Walking an antibody Fv toward a leucine-rich repeat protein

The target is a leucine-rich repeat containing protein from Hydroidolina; the sequence shown may be only one domain of it.

Target sequence: MSIFAGLDDSSGSNIDFSLSLSYQGLNEIPEDVIKKHSKQTTSLDLSYNIFKCLISLRQFDQLHTVILDHNALDEHFCFPGKFPAIKLLSVNGNKIANLSVFVNRMSQDLPNLTFLSMMKNDAAPSYFNGGTKSQNEDYRSYVISHFPKLRNLDGWPILDGEREQAYRLYGKRWKIKKRTASSYT

Starting antibody, VH and VL, each chain numbered sequentially from its first residue: VH: QVQLVQSGAEVKKPGASVKLSCKASGFSLANAYISWVRQAPGQGLEWMGEISTHSGKTNYAQKFQGRVTITADTSTSTAYMELSSLRSEDTAVYYCARTFTIKFFGGSSLTLRVFTSWGQGTLVTVSS VL: DIQMTQSPSSLSASVGDKVTITCHASQGIRKLLAWYQQKPGKAPKPLIYAARFLLSGVPSRFSGGGSGADYTLTISSLQPEDFATYYCQQSYSTTLTFGQGTKVEIK

Co-folded model of the target and the binder:
Amino acid sequence: MSIFAGLDDSSGSNIDFSLSLSYQGLNEIPEDVIKKHSKQTTSLDLSYNIFKCLISLRQFDQLHTVILDHNALDEHFCFPGKFPAIKLLSVNGNKIANLSVFVNRMSQDLPNLTFLSMMKNDAAPSYFNGGTKSQNEDYRSYVISHFPKLRNLDGWPILDGEREQAYRLYGKRWKIKKRTASSYT
Amino acid sequence: QVQLVQSGAEVKKPGASVKLSCKASGFSLANAYISWVRQAPGQGLEWMGEISTHSGKTNYAQKFQGRVTITADTSTSTAYMELSSLRSEDTAVYYCARTFTIKFFGGSSLTLRVFTSWGQGTLVTVSS
Amino acid sequence: DIQMTQSPSSLSASVGDKVTITCHASQGIRKLLAWYQQKPGKAPKPLIYAARFLLSGVPSRFSGGGSGADYTLTISSLQPEDFATYYCQQSYSTTLTFGQGTKVEIK
């Protein structure tokens, strides 16, 4: 049963049921929260905690959006299985240092991701962490090549030219699929 | 498991100050909310204030404003409460408690706050 | 400050009785209310959050309800371990307040 069904807000017009446990000092989601709320939650905010693994998400089978900003995640974390319904992942301000390990794992776990934000991780060079424009462009191309449905990376739309460049540089595994697609903006 | 372990009982004279400690384990004190609640003998629970440990921002009940100071040291996982200008009516058991916050967003937002974990309590006796 | 008034202040009951405790807030609090049980010499124990959700390990004989300014805690069949003092607490305001307590005593 949704928590909104028991509160004055149960008639809501929104398509998402969002739950925030931010700033709670958590390394796991409490069992009471999982039992009461996991089956209704479509958007989950776990920002500003100390998560290192995501096993607590196994019961959350309706997720479309996951916010994990400012946790303790490195590149070895994984989702507890595939989550093809997740469209948005944010992991800003974590400890992700190896881009290849992270991106290969997340593209398998989240095959339909349309929005990724991973700013302020060593794996994501940008103006904010001392990365050059060239390093940022290479990083974007690598990420874009692994997520065929990605439309936004780090808050910036992915341009047609960027996606073409990504396929040129890294895109052997996408060449057959791209040749058969009708349009890709 | 979440645990809050408080400092031991204190006997104080009127006009003195007391500083109590509350050591946290089983969660990160770096991003948490800790409240202090007191209970005079035979009386109900009285919320004194809280600290948001990540910002250091405090919120005190008006009754204690100017006399209470709540702090936290995240390097030692310890919250503190200091109460000054003690009087006999400040004789009470003082609890620290973790405030667990759940926010829900839909057509509007709702914030649920509950004291899920409590320390064992510290008796402070103020007598001449 | 939002004042929380519990009723009754105390009651005597026998094992097996149905017990209902009420909590009245000085304004609507949108179900942002928790219930606590406290036994002598012990810290309070949370029972219910958001007016109606039982915390883990709380027996199903406990239930909560209400809306607006008026809330209830019900014990459907009182057990020996339920003799305690019960407190409501609102979190609608940033200044948290408790009810004065309801002592449930053995008859």

Every structure here is a computer model, and every effect on binding is a prediction read from such modelled interfaces, not a measurement.

The first round makes two swaps, VH Lys103His and VL Arg30His. Under this pair, affinity for the target is predicted to go down, and by a wide margin. Lys103 sits in CDR-H3, where its backbone pairs by hydrogen bonds with the backbone of target Ser20. Arg30, in CDR-L1, lies at the edge of the interface, just reaching target Leu7 and Asp8. The variant has no reliably modelled pose, so its new contacts can't be read. One possible reason is charge: histidine is mostly neutral, and a positive charge near Asp8 is weakened. The two swaps can't be separated, and the starting design stays as the baseline.

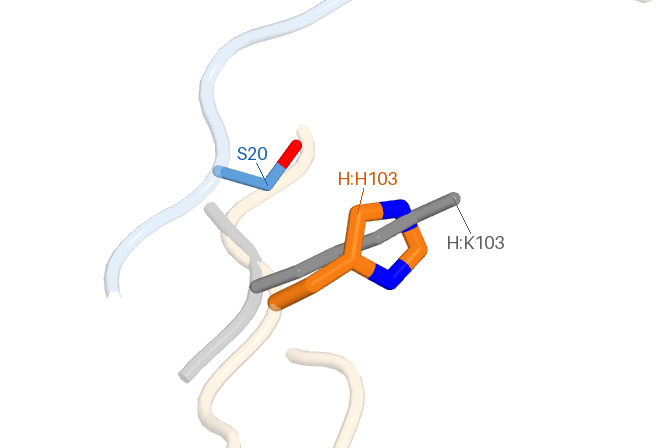
Close-up of VH Lys103His near target Ser20, with the old side chain gray, the new one orange and the target's residues blue. Throughout, dashed lines are the polar contacts of just the one model drawn; some don't hold up in repeat predictions, and the text doesn't count them.

Next come VH Thr99Asp, VH Phe100Thr and VL Leu54Tyr. The triple variant is predicted to engage the target far less strongly than the baseline does. In the baseline, Phe100 of CDR-H3 nestles against target Leu21, Gln24, Pro30 and Val33. Its neighbour Thr99 has only slight contact with Gln24, and in CDR-L2 the backbone of Leu54 hydrogen-bonds to target Lys36. The model again gives no dependable placement for the variant. Replacing a large aromatic ring with small, polar threonine in a mostly nonpolar patch probably hurts, though the other two swaps may share the blame. The baseline is unchanged.

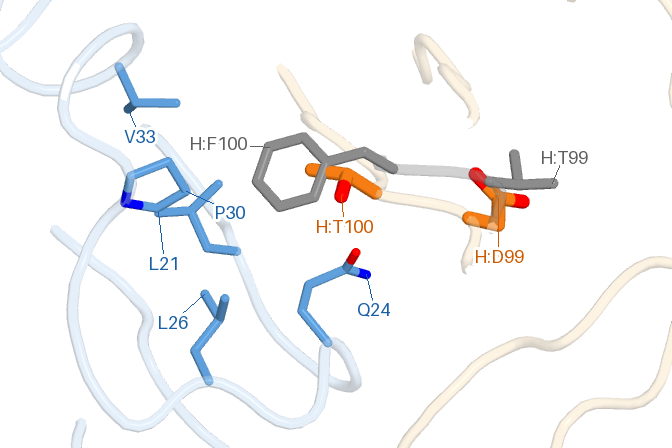
Close-up of VH Phe100Thr and Thr99Asp with target Leu21, Gln24, Leu26, Pro30 and Val33.

The third round pairs VH Phe27Leu with VH His54Ile. With both in place, interaction with the target is predicted to be strongly disfavoured. Phe27, in CDR-H1, only grazes target Gln24 and Gly25. His54, in CDR-H2, rests its ring against target Tyr23. No trustworthy pose comes back for the variant, so what replaces these contacts is unknown. Both swaps remove an aromatic ring, and losing the one that faces Tyr23 is a plausible cause. Neither swap is kept.

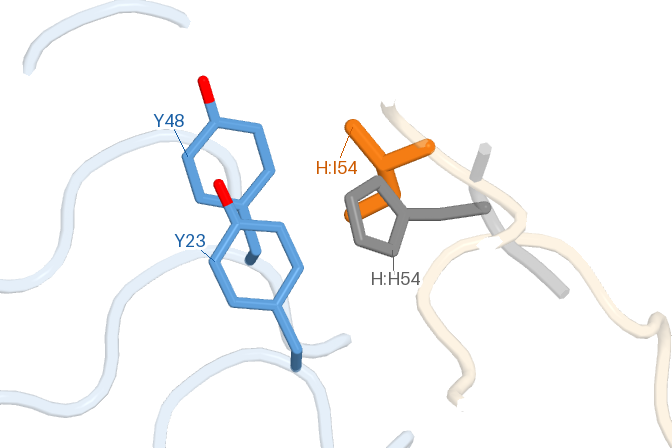
Close-up of VH His54Ile with target Tyr23 and Tyr48.

Round four swaps VH Thr101Ile and VH Phe105Lys, both in CDR-H3. Predicted binding is better than that of the baseline. At 101 the contact is the same before and after: the residue's backbone hydrogen-bonds to target Gln24, whatever the side chain. At 105 the backbone pairing with target Ser18 also survives, while the phenylalanine ring's packing against that serine disappears. Perhaps a charged, polar lysine simply suits this serine-lined spot better than a greasy ring does. The pair was tested together, so neither swap earns the credit alone. Both carry forward into a new baseline.

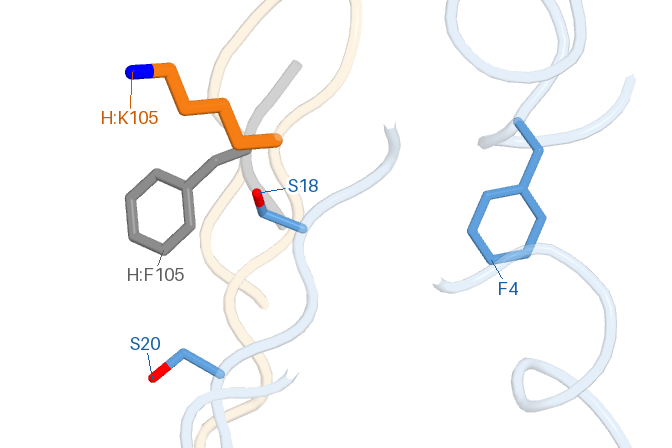
Close-up of VH Phe105Lys with target Phe4, Ser18 and Ser20.

The fifth round brings VH Asn31Leu, VH Ala32Ser and VL Phe53Leu. As a result of these three, affinity toward the target is predicted to be gained. In CDR-H1, residue 31 already lies against target Tyr23 and Tyr48, with its backbone paired to Gln24 and Gly25. Leucine keeps all of that and adds Asn49. Ser32 stays at the fringe of Tyr23, as alanine did. In CDR-L2, Leu53 still packs against target Lys36 but gives up Phe4 and His37, while the neighbouring Leu54 regains its backbone hydrogen bond to Lys36. VH Phe100 loses its packing on Leu26. A likely contributor is that nonpolar leucine sits more comfortably against the tyrosines than polar asparagine. All three swaps join the baseline.

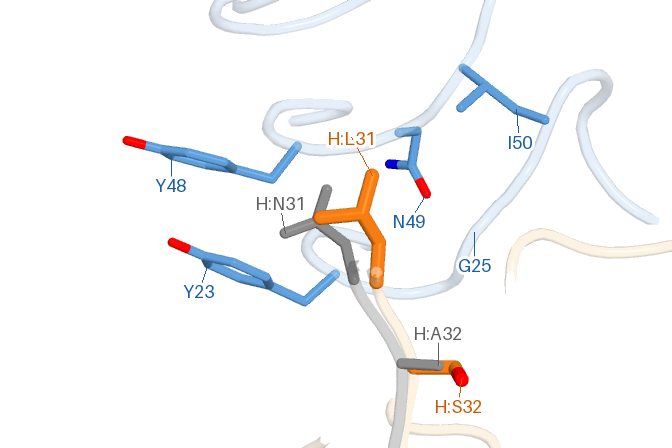
Close-up of VH Asn31Leu and Ala32Ser with target Tyr23, Gly25, Tyr48, Asn49 and Ile50.

Round six combines VH Ser28Ala, VH Phe104Met and VH Ser108Gly. Modelling suggests that, with these changes, the binder gains affinity for the target. Ala28, in CDR-H1, keeps everything Ser28 had: backbone pairing with target Gly25, and packing on Gly25 and Ile50. The larger change is in CDR-H3. Phe104 packs on target Phe17, Leu19 and His37; Met104 keeps the first two, drops His37 and takes up Ile3 and Phe4. Gly108 comes just within reach of Phe4, where Ser108 had no steady contact. Methionine's nonpolar side chain probably suits this greasy pocket, but the gain belongs to the trio. The baseline now includes all three.

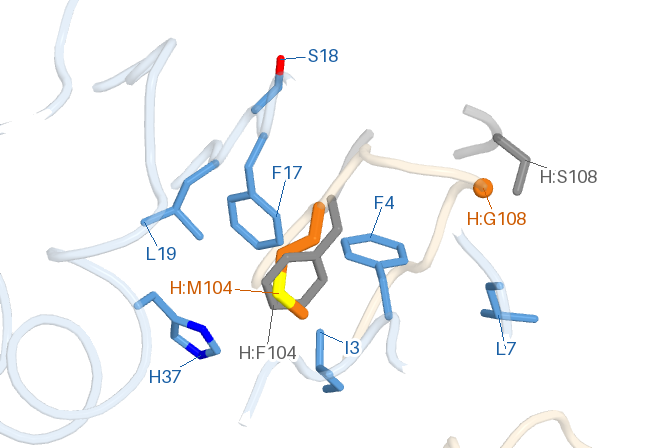
Close-up of VH Phe104Met and Ser108Gly with target Ile3, Phe4, Leu7, Phe17, Ser18, Leu19 and His37.

In the seventh round a single swap, VH Gly107Leu, is tried. Affinity is predicted to hold steady. Gly107, in CDR-H3, has no lasting contact with the target; Leu107 finds one, packing on target Ile15. A nonpolar pair like this might be expected to help, yet the prediction hardly moves, and the contacts don't say why. The baseline keeps its glycine.

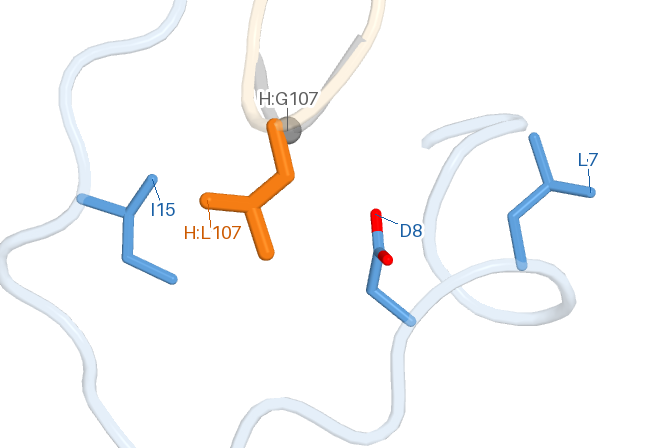
Close-up of VH Gly107Leu with target Leu7, Asp8 and Ile15.

Round eight groups VH Thr53Pro, VL Arg52His and VL Thr94Ser. This variant is predicted to engage the target far less strongly than the baseline. Locally, little looks wrong. Pro53, in CDR-H2, gains packing on target Tyr23. His52, in CDR-L2, packs on Ile3, where Arg52 made only slight contact with Met1 and Ile3. Residue 94, in CDR-L3, touches nothing steadily either way. VH Leu31 adds Gly25 and VL Leu53 adds Ile3. The damage appears elsewhere: VH Ala28 loses its backbone pairing with Gly25 and its packing on Gly25 and Ile50. That loss fits the drop, but which swap causes it can't be told. None is kept.

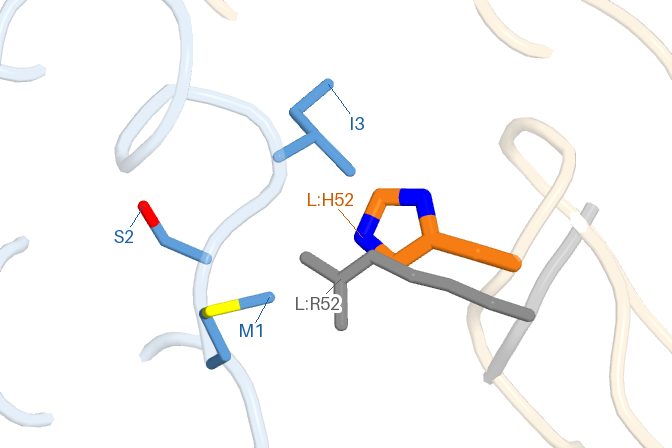
Close-up of VL Arg52His with target Met1, Ser2 and Ile3.

The ninth round swaps VH Ser109Trp and VH Leu112Pro, both in CDR-H3. Interaction with the target is predicted to be heavily disfavoured. Neither original residue has a steady target contact, so no lost contact explains the result, and the variant's own pose is too uncertain to interpret. Tryptophan is far bulkier than serine, and the loop may have no room for it. The baseline stands.

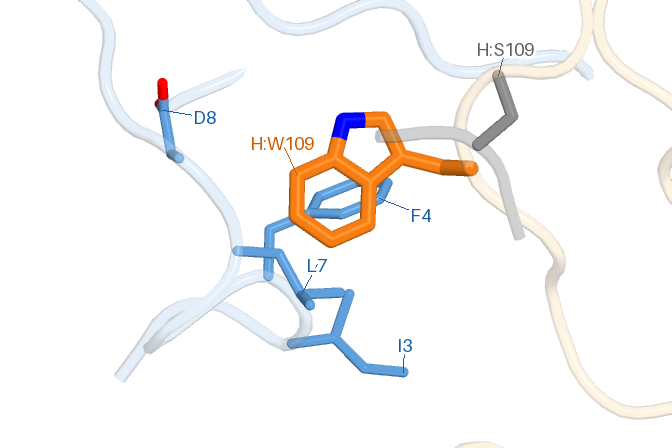
Close-up of VH Ser109Trp, the variant laid onto the earlier design's pose, with target Ile3, Phe4, Leu7 and Asp8.

Round ten returns to CDR-H2 with VH His54Met alone. Predicted binding is worse than that of the baseline. Met54 keeps the packing on target Tyr23 and even adds Tyr48, so more contact does not mean better binding here. What goes missing is the aromatic ring against Tyr23, which is a reasonable explanation and also fits the earlier round containing His54Ile. Histidine remains.

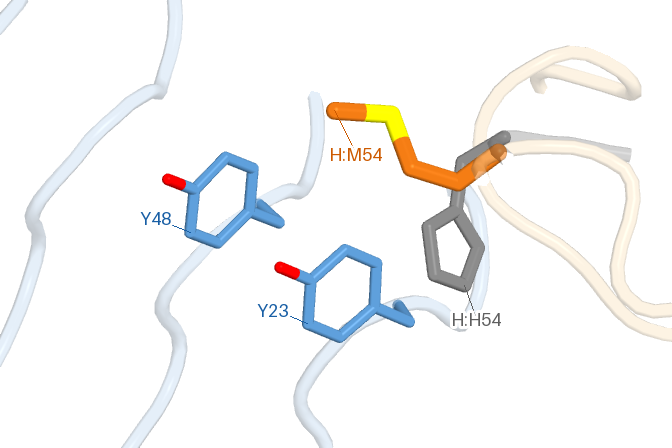
Close-up of VH His54Met with target Tyr23 and Tyr48.

Round eleven tests VL Arg52Val on its own. Affinity toward the target is predicted to be neither gained nor lost. Arg52, in CDR-L2, makes only passing contact with target Met1 and Ile3, and Val52 makes none that lasts. Giving up so slight a contact would be expected to cost little. The baseline keeps arginine.

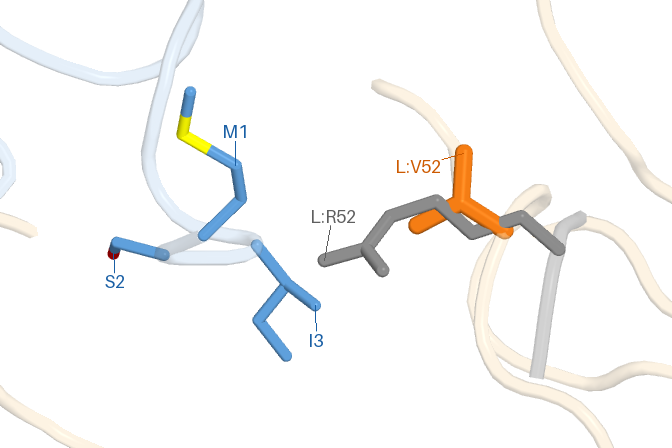
Close-up of VL Arg52Val with target Met1, Ser2 and Ile3.

The twelfth round joins VL Tyr49Val and VL Ser56Ala. Modelling suggests that the binder loses affinity for the target. Tyr49, a framework residue beside CDR-L2, packs on target Lys36; Val49 only skims Ile3. Ser56, in CDR-L2, hydrogen-bonds to target Asp32 through both its backbone and its side chain, and Ala56 keeps only the backbone bond. Leu53 picks up Ile3, evidently not enough to compensate. Alanine has no hydroxyl to offer the acidic Asp32, which may explain part of the loss; Tyr49Val may explain the rest. Neither is adopted.

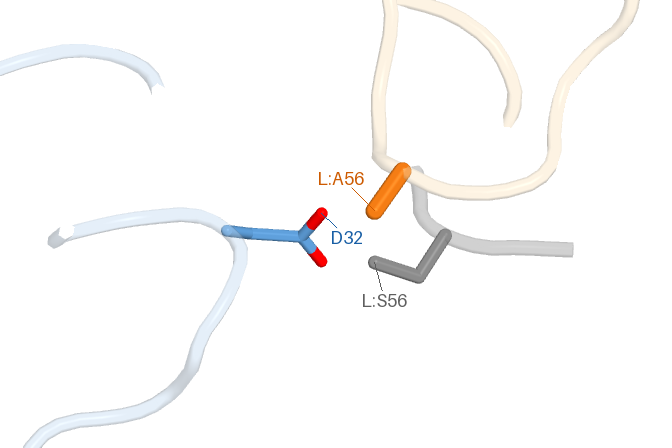
Close-up of VL Ser56Ala with target Asp32.

Round thirteen is VH Val114Trp, near the end of CDR-H3. Under this swap, affinity for the target is predicted to go up. Neither valine nor tryptophan has a steady target contact. The one visible change is at a distance, where VH Ile102 adds packing on target Leu19. The large aromatic side chain may support the loop from within the antibody, but the contacts don't establish that. Trp114 enters the baseline.

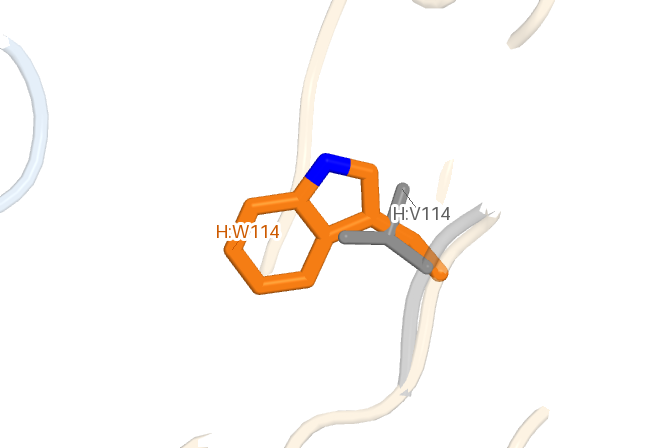
Close-up of VH Val114Trp, with no target residue close enough to be drawn.

Round fourteen tries VL Ser56Thr. The variant is predicted to engage the target as strongly as the baseline does. Thr56 keeps both hydrogen bonds to target Asp32, from backbone and side chain. Serine and threonine each carry a hydroxyl, so an even result makes sense. Serine stays.

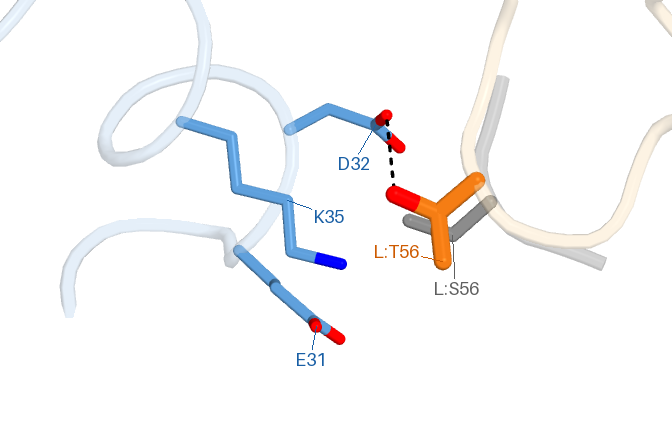
Close-up of VL Ser56Thr with target Glu31, Asp32 and Lys35.

Round fifteen combines VH Leu31His, VH Gly108Ile and VL Tyr49Trp. Interaction with the target is predicted to be disfavoured by a large margin. His31 keeps Tyr23, Tyr48 and the backbone pairing with Gln24 and Gly25, but loses Asn49. Ile108 loses the slight touch on Phe4. Tyr49 hydrogen-bonds to target His37 in the baseline; Trp49 instead packs on Asp32 and Lys36. Further off, VH Ala28 loses packing on Gly25, Met104 on Leu19 and Leu110 on Phe4. Putting a more polar side chain back at 31 may contribute, though the swaps can't be separated. None is carried forward.

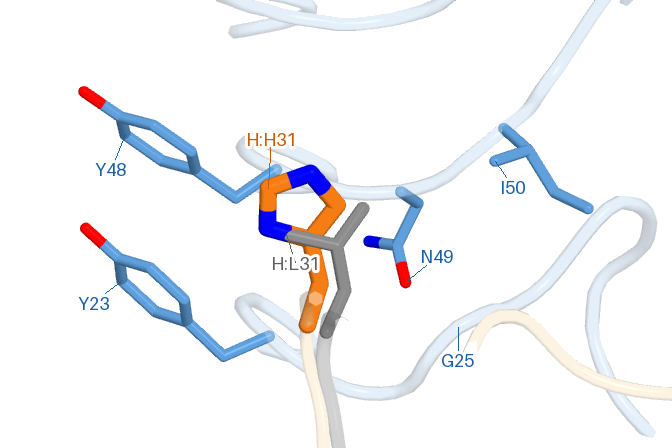
Close-up of VH Leu31His with target Tyr23, Gly25, Tyr48, Asn49 and Ile50.

The overall best is therefore the baseline from the Val114Trp round, predicted to bind far better than the starting antibody. It carries Ser28Ala, Asn31Leu, Ala32Ser, Thr101Ile, Phe104Met, Phe105Lys, Ser108Gly and Val114Trp in VH, and Phe53Leu in VL.

Final design, VH and VL: VH: QVQLVQSGAEVKKPGASVKLSCKASGFALALSYISWVRQAPGQGLEWMGEISTHSGKTNYAQKFQGRVTITADTSTSTAYMELSSLRSEDTAVYYCARTFIIKMKGGGSLTLRWFTSWGQGTLVTVSS VL: DIQMTQSPSSLSASVGDKVTITCHASQGIRKLLAWYQQKPGKAPKPLIYAARLLLSGVPSRFSGGGSGADYTLTISSLQPEDFATYYCQQSYSTTLTFGQGTKVEIK

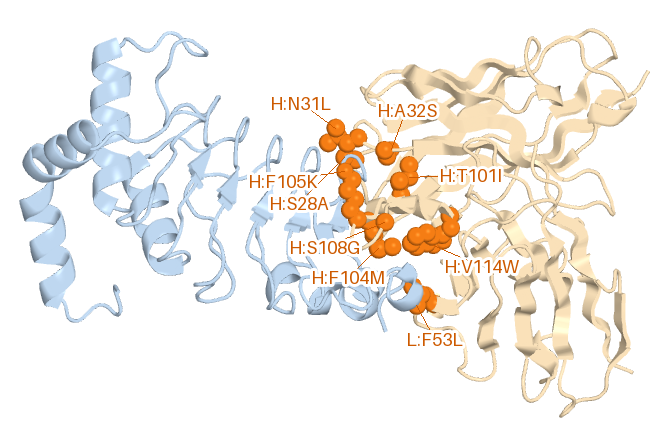
The whole final complex, with the target pale blue, the binder pale orange and the side chains that differ from the start shown as orange spheres.

What does this target want from a binder? The predictions favor a CDR-H3 whose backbone pairs with target Ser18, Ser20 and Gln24 from positions 105, 103 and 101. Around that frame, they favor nonpolar side chains: Phe100 against Leu21, Pro30 and Val33, and Met104 among Ile3, Phe4, Phe17 and Leu19. In CDR-H1, position 31 appears to want a nonpolar side chain such as leucine beside Tyr23 and Tyr48. These preferences come from swaps tested in groups, so they remain tentative. The case for histidine at 54 is firmer, since methionine alone weakens predicted binding. On VL, position 56 seems to want a hydroxyl for Asp32, with serine and threonine equally good, and Tyr49 looks worth keeping. VL Arg52 can become valine at no predicted cost. The predictions advise against small polar residues at 100, and against judging a swap by added contacts alone: Leu107 and Met54 both gain packing without any predicted benefit, while Trp114 helps without touching the target.